# Fitting a minibinder around a tyrosine on an eL8/eL30-family protein

A tyrosine sits at the start of a short helical stretch, just after a proline, with leucines and lysines nearby. This patch belongs to a ribosomal protein eL8/eL30/eS12/Gadd45 domain-containing protein, the target of a 92-residue minibinder. All structures and outcomes here were computed, with no assay behind them.

Target sequence: MNLQNLGLLKKAGKIIVGRKAIKYKKKKIKLIILARDLSYRSRRDIQLFAEKNGIDIIIGPTMSEIGEALGSRPVGIIGVCGPYHSLILRK

Starting binder: SRRAEALRRFLERLEAARRKYQGVSRGTGDPRELLVDLFDITDKAAKDPERGDRFVRRLFDLYLRWDGDSARFARELLAAVAREIEAARREQ

Predicted complex (target, then binder):
């Protein structure tokens, strides 16, 4: 996973931060990244949401590391708009 | 038609971006700003999914190959913009 590309995508408006915004903008989102240290309850809730909406999930680094990559406070849940999620998954 | 209008706006925004970022190829700016603008232009103005997807994939390819030479990367981005402008003009 290329954390350096999160900053670029955030600047480009392709990163959606937080549960509420993700649910609101679900049609744009192709990938959800969950922080490694996200609580069990939050993780399960988002997994059920993603499954219902056909959205892929990966486990990222800690909330602090995601926040640092975005230039923000710690963040537990982010969505990535398609097709820009390919820059995160990188091949 | 809505597609023709979208193509016209796509072309106009690409031309504007080319003018705005002329100096970046000489190292006077950050080519990532140009790239970010091109993503936005494609999302908002390229209503043909095939055209938008093709151009974005071209931009991804250029970005992923970037070796740190900002002036060359900017020139490659601007060359891709120029090619897309010509393609859009032929379709008008």
């Amino acid at each position: 996973m290329n954390l350096q590309n999160l900053g670029l995508l955030k600047k480009a408006g392709k990163i959606i931060v937080g549960r509420k915004a993700i649910k609101y903008k679900k049609k744009k989102i192709k990938l959800i990244i969950l922080a490694r240290d996200l609580s069990y309850r939050s993780r399960r809730d988002i997994q059920l949401f993603a499954e219902k909406n056909g959205i892929d999930i990966i486990i990222g680094p800690t909330m602090s590391e995601i926040g640092e990559a975005l230039g923000s406070r710690p963040v537990g849940i982010i969505g990535v708009c398609g097709p820009y999620h390919s820059l995160i998954l990188r091949k | 038609s809505r597609r023709a209008e979208a193509l016209r706006r796509f072309l106009e925004r690409l031309e504007a971006a080319r003018r705005k970022y002329q100096g970046v190829s000489r190292g006077t700016g950050d080519p990532r700003e140009l790239l970010v603008d091109l993503f936005d232009i494609t999302d908002k103005a390229a209503k043909d999914p095939e055209r938008g997807d093709r151009f974005v994939r071209r931009l991804f390819d250029l970005y992923l190959r970037w070796d740190g030479d900002s002036a060359r990367f900017a020139r490659e981005l601007l060359a891709a913009v120029a090619r897309e402008i010509e393609a859009a003009r032929r379709e008008q």

At the outset, the binder's second helix lay across the target's Leu8, Lys11 and Ala12, with Phe39 and Asp43 reaching that tyrosine, Tyr84. Its third helix covered the target's Pro83, Tyr84 and Leu87 and reached Asn5. Each variant was built on the incumbent, the best design so far, and compared with it.

## The third helix at the target's Pro83 and Tyr84

Making Val56→Asn in the binder was predicted to weaken binding greatly. Valine had only grazed the target's Pro83 and Tyr84, yet with asparagine the complex could not be placed reliably. In these surroundings, an amide may have lost water without finding a compensating partner.

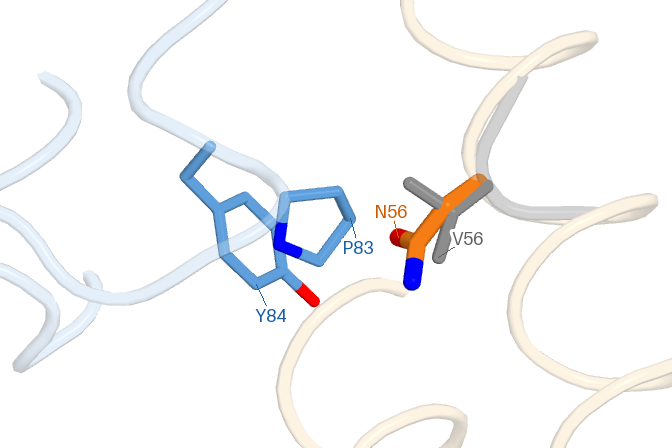
Val56→Asn overlaid on the earlier pose near the target's Pro83 and Tyr84, with the old side chain gray, the new one orange and target residues blue. Throughout, dashed lines are the polar contacts of just the one model drawn; only those that persist from model to model count as bonds in the text.

The complex bearing Phe60→Met was likely tighter, by the prediction, and became the incumbent. Methionine kept the ring's contacts with the target's Pro83, Tyr84 and Leu87 and added Ser86. The binder's Val56 settled against Tyr84, although its Leu35 left the target's Leu8. A flexible hydrophobic chain may follow this surface better than a rigid ring.

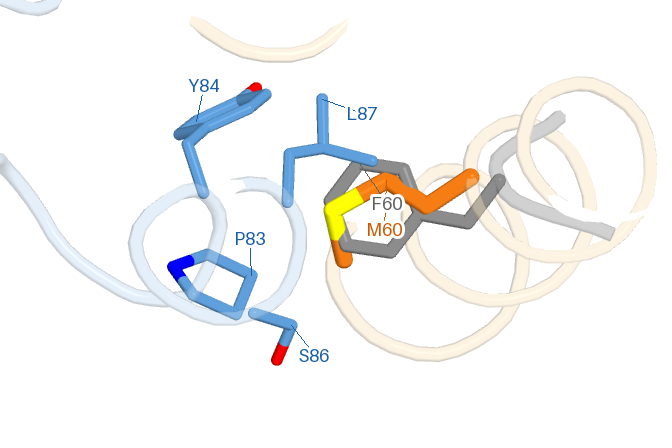
Phe60→Met beside the target's Pro83, Tyr84, Ser86 and Leu87.

The Val56→Asp variant probably bound far worse, according to the model. Valine's contacts with the target's Pro83 and Tyr84 gave way to an uncertain pose. Covering a charge with two largely nonpolar rings is a plausible cost.

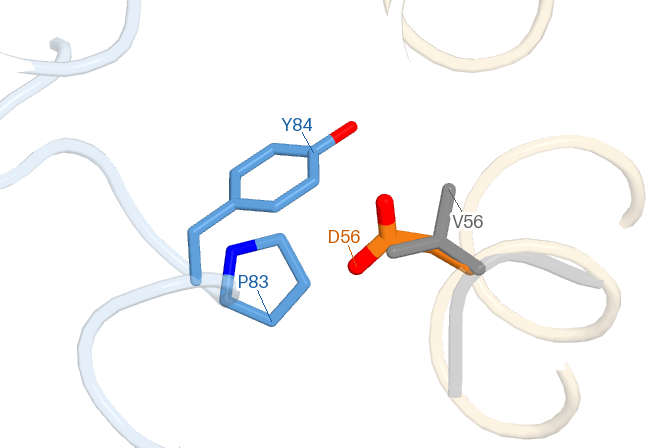
Val56→Asp overlaid on the earlier pose near the target's Pro83 and Tyr84.

## The second helix along the target's Leu8, Lys11 and Ala12

Taken alone, Phe39→Leu was expected to bind about as tightly as the incumbent, and was not kept. The pose shifted: phenylalanine had rested on the target's Tyr84, whereas leucine met Lys11 and Ala12. The binder's Asp43 lost its salt bridge to Lys14 and hydrogen bond to Tyr84, and Val36 left Ala12. Meanwhile its Leu35 regained Leu8, and Val56 and Met60 reached Ala12. Gains and losses apparently balanced.

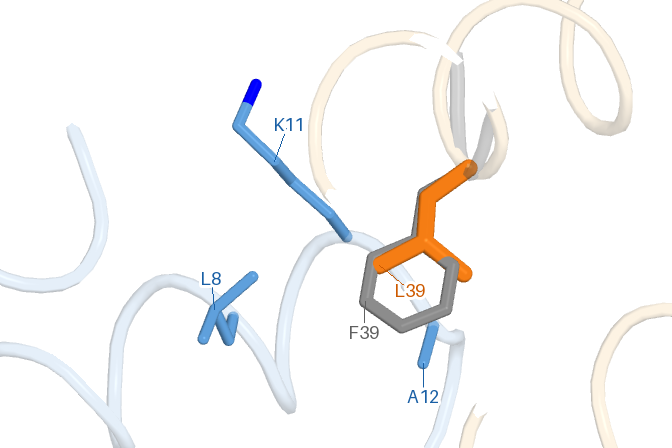
Phe39→Leu near the target's Leu8, Lys11 and Ala12, with the old binder overlaid on the new pose.

For Phe39→Trp + Lys44→Arg + Leu78→Arg, the model returned impaired binding. Tryptophan extended the contact from the target's Tyr84 to Leu8 and Leu87, while the binder's Met60 lost Ser86. Positions 44 and 78 had no lasting target contact before or after. Arginine replacing leucine in the fourth helix could have disturbed the binder's fold, but no single change can be blamed.

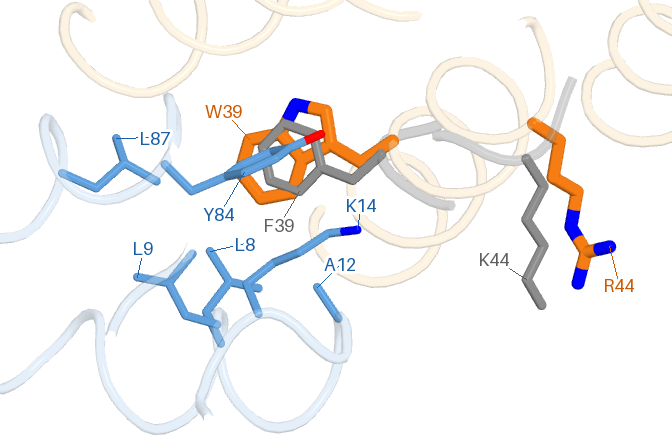
Phe39→Trp and Lys44→Arg, with the target's Leu8, Leu9, Ala12, Lys14, Tyr84 and Leu87.

With Val36→Leu in place, predicted binding stayed about the same, and valine remained. Both side chains touched the target's Leu8, Lys11 and Ala12, suggesting room for either. The binder's Asp61 gained a salt bridge to the target's Arg90, while Asp43 stopped packing against Tyr84.

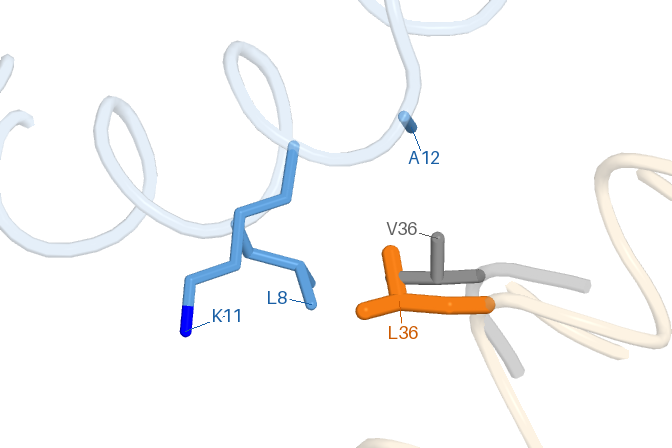
Val36→Leu beside the target's Leu8, Lys11 and Ala12.

Introducing Thr42→Val left modelled binding about level, so the incumbent stood. The change traded a hydroxyl for a methyl group, and neither residue made a persistent contact with the target.

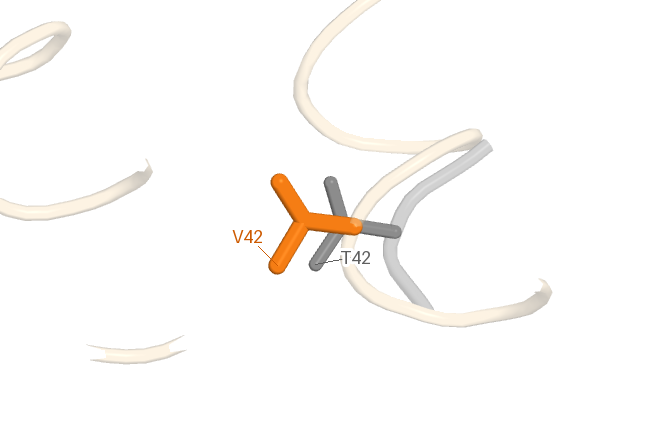
Thr42→Val, with no target residue close enough to be drawn.

## Both helices around the target's Leu87

The complex carrying Pro31→Gly + Phe39→Leu + Leu64→Arg was predicted to be much looser, and had no dependable pose. Pro31 had made no lasting target contact, Phe39 had met the target's Tyr84, and Leu64 had met Leu87, Arg90 and Lys91. Since Leu39 alone was tolerated, suspicion falls on glycine's flexibility, an arginine facing two positive residues, or the combination.

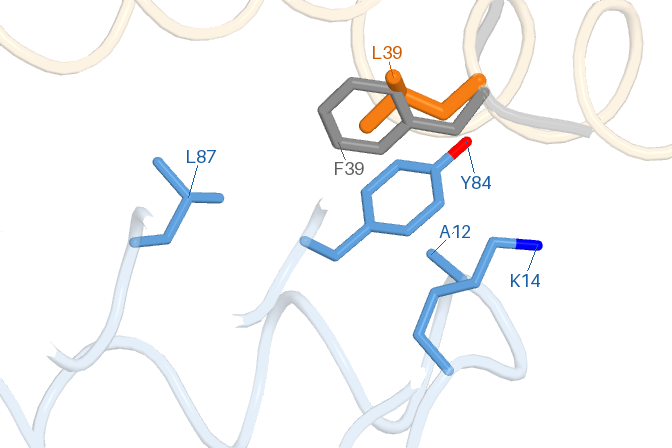
Phe39→Leu from this variant, overlaid on the earlier pose near the target's Ala12, Lys14, Tyr84 and Leu87.

The Tyr63→Met variant was computed to bind far worse. Methionine still touched the target's Leu8 and Leu87 but lost Asn5, including tyrosine's hydrogen bond. The binder's Asp43 also let go of Tyr84, and Met60 of Ser86. With phenylalanine at 39, the tyrosine seems to have helped seat the whole interface.

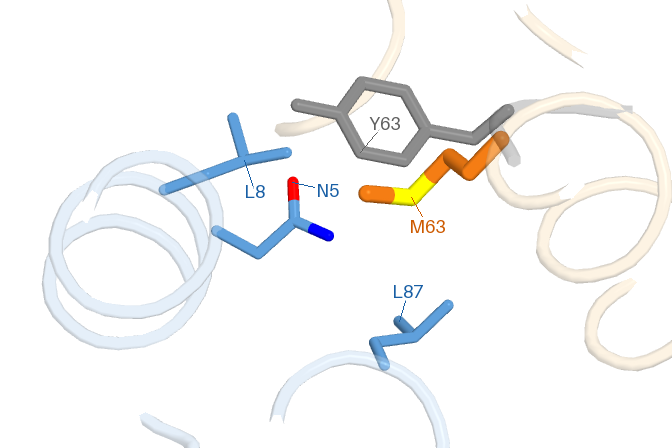
Tyr63→Met beside the target's Asn5, Leu8 and Leu87.

Taken together, Phe39→Trp + Val56→Asn + Tyr63→Val were predicted to tighten binding, and all three entered the incumbent. Where phenylalanine had met only the target's Tyr84, tryptophan spanned Leu8, Leu9, Ala12, Tyr84 and Leu87. Asn56 gave up Pro83 but packed against Tyr84 and hydrogen-bonded to it. Val63 kept only Leu87, abandoning Asn5 and Leu8. Elsewhere, the binder's Glu33 gained a salt bridge to Lys11 and Leu35 regained Leu8, while Asp43 lost Tyr84 and Met60 lost Ser86.

Each position had been changed before in a variant that fared worse. Perhaps shrinking residue 63 made room for tryptophan, and the new fit gave asparagine a partner. That is an inference, and the credit belongs to the set.

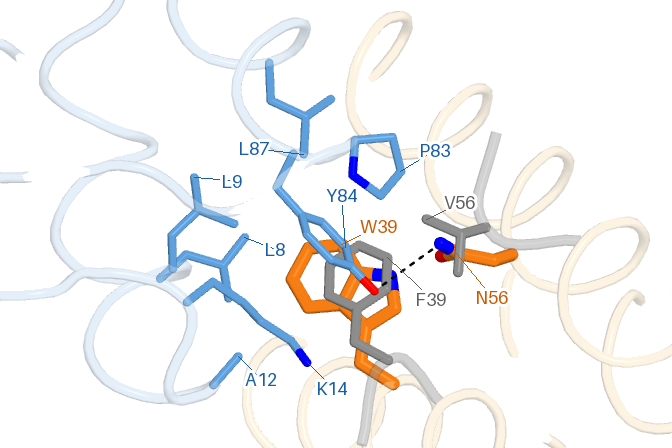
Phe39→Trp and Val56→Asn, with the target's Leu8, Leu9, Ala12, Lys14, Pro83, Tyr84 and Leu87.

The model reported essentially unaltered binding for Leu64→Asn, which was not kept. Leucine had rested on the target's Leu87, while asparagine only brushed Leu87, Arg90 and Lys91. This edge position apparently tolerated a neutral polar group.

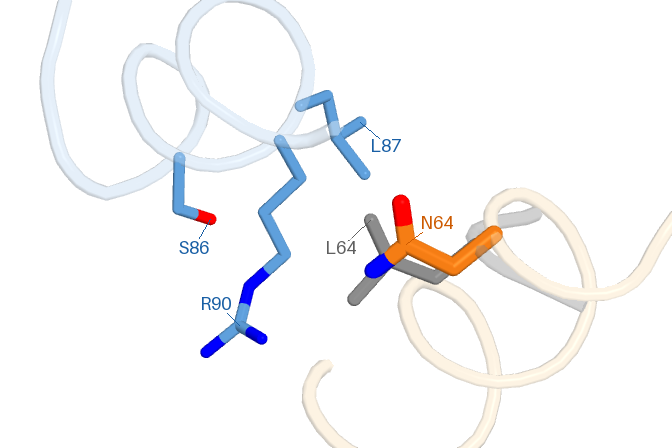
Leu64→Asn near the target's Ser86, Leu87 and Arg90.

With Met60→Asp in place, the binder was expected to bind far worse. Methionine had covered the target's Pro83, Tyr84 and Leu87, and without it no trustworthy pose emerged. Short, charged aspartate presumably could not fill a hydrophobic site that had accepted both phenylalanine and methionine.

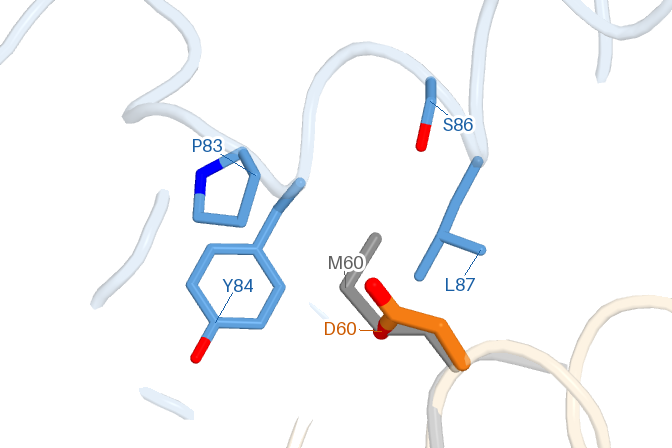
Met60→Asp overlaid on the earlier pose near the target's Pro83, Tyr84, Ser86 and Leu87.

## The second helix and the charged rim

Making Arg32→Lys left predicted binding about equal, and arginine stayed. Both lay against the target's Leu8, probably through the hydrocarbon stem that they share.

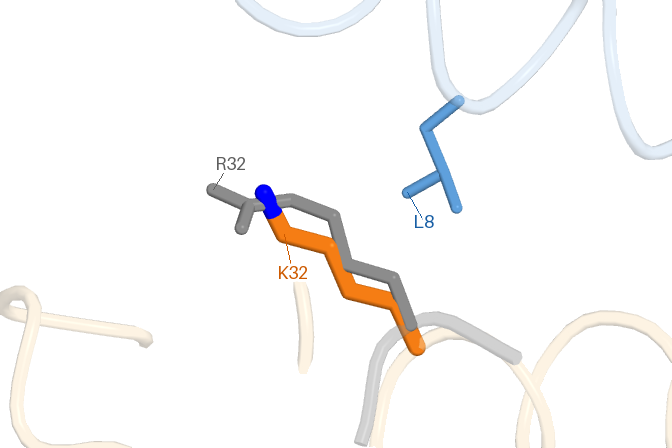
Arg32→Lys beside the target's Leu8.

The modelled complex with Glu33→Lys + Asp43→Glu + Leu64→Lys was likely far looser, and its pose was unresolved. The binder's Glu33 and Asp43 had formed salt bridges with the target's Lys11 and Lys14, and Leu64 had touched Leu87. Two new lysines facing a positive surface suggest repulsion, though the longer acid at 43 may also have fitted poorly.

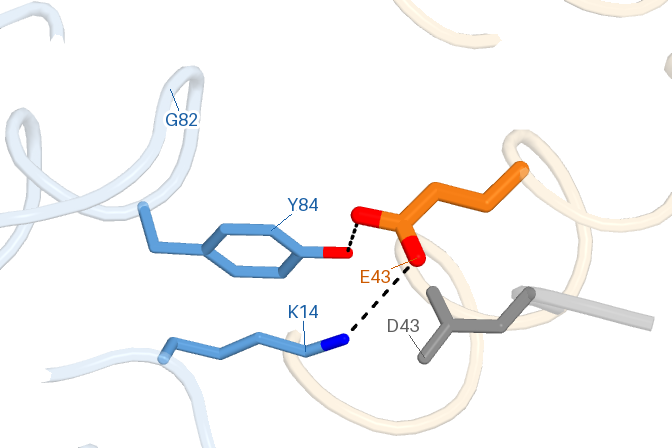
Asp43→Glu from this variant, near the target's Lys14, Gly82 and Tyr84.

The Val36→Thr + Trp39→Tyr + Asp43→Ala variant probably bound far worse, with no convincing pose in the prediction. It put a hydroxyl where valine had met the target's Lys11 and Ala12, shrank the ring spanning Leu8 and Tyr84, and removed the charge paired with Lys14. Any of these could have contributed.

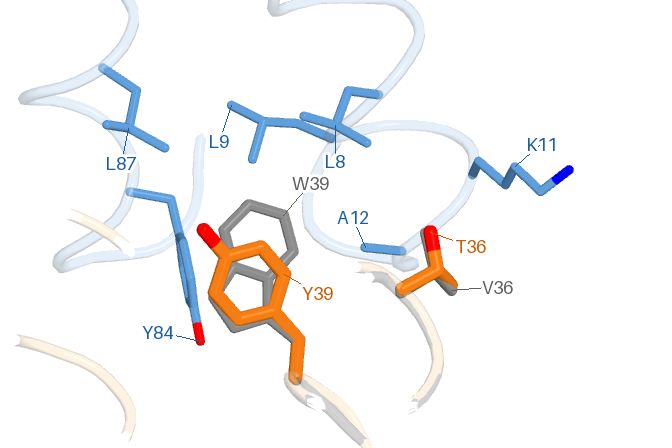
Trp39→Tyr and Val36→Thr overlaid on the earlier pose near the target's Leu8, Leu9, Lys11, Ala12, Tyr84 and Leu87.

Thr42→Val, now made on the Trp39 incumbent, was predicted to bind more tightly and was kept. Both residues only skimmed the target's Tyr84, so the contacts do not explain the gain. The change had been neutral earlier, when position 42 lacked any steady target contact, so its value seems to depend on its surroundings.

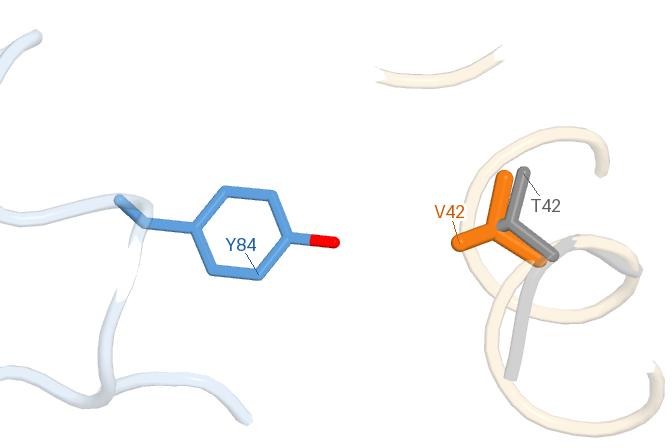
Thr42→Val beside the target's Tyr84.

## What the target wants

The best design carried Phe39→Trp + Thr42→Val + Val56→Asn + Phe60→Met + Tyr63→Val. It had a confidently modelled interface and was predicted to bind far better than the start.

Final binder: SRRAEALRRFLERLEAARRKYQGVSRGTGDPRELLVDLWDIVDKAAKDPERGDRFNRRLMDLVLRWDGDSARFARELLAAVAREIEAARREQ

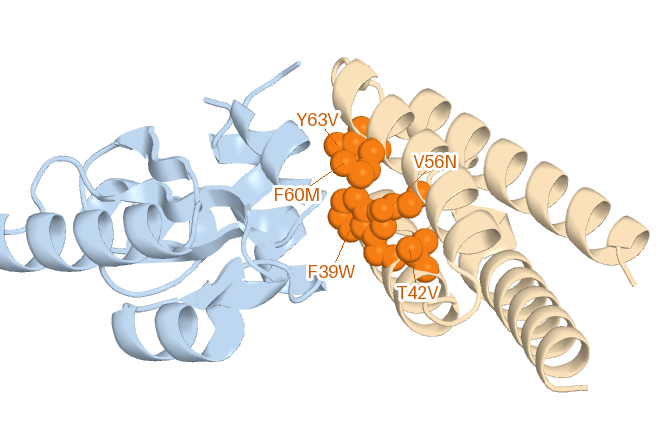
The whole final complex, with the target pale blue, the binder pale orange and side chains that differ from the start as orange spheres.

The predictions favor a hydrophobic center, with the binder's Trp39 bridging the target's Leu8 and Tyr84 regions and Met60 covering Pro83, Tyr84 and Leu87. They favor Trp39 in the company of a small Val63 and an Asn56 that hydrogen-bonds to Tyr84, with valine at 42. Without that company, valine at 56 and tyrosine at 63 fared better than their single replacements.

Around the center, the predictions support valine or leucine at binder position 36 and keeping Asp43 opposite the target's Lys14, although that aspartate was never changed alone. Position 32 accepted arginine or lysine, and 64 leucine or asparagine. They argue against aspartate at 56 or 60 and, less certainly, against positive charge at 33 or 64, near the target's own lysines and arginine.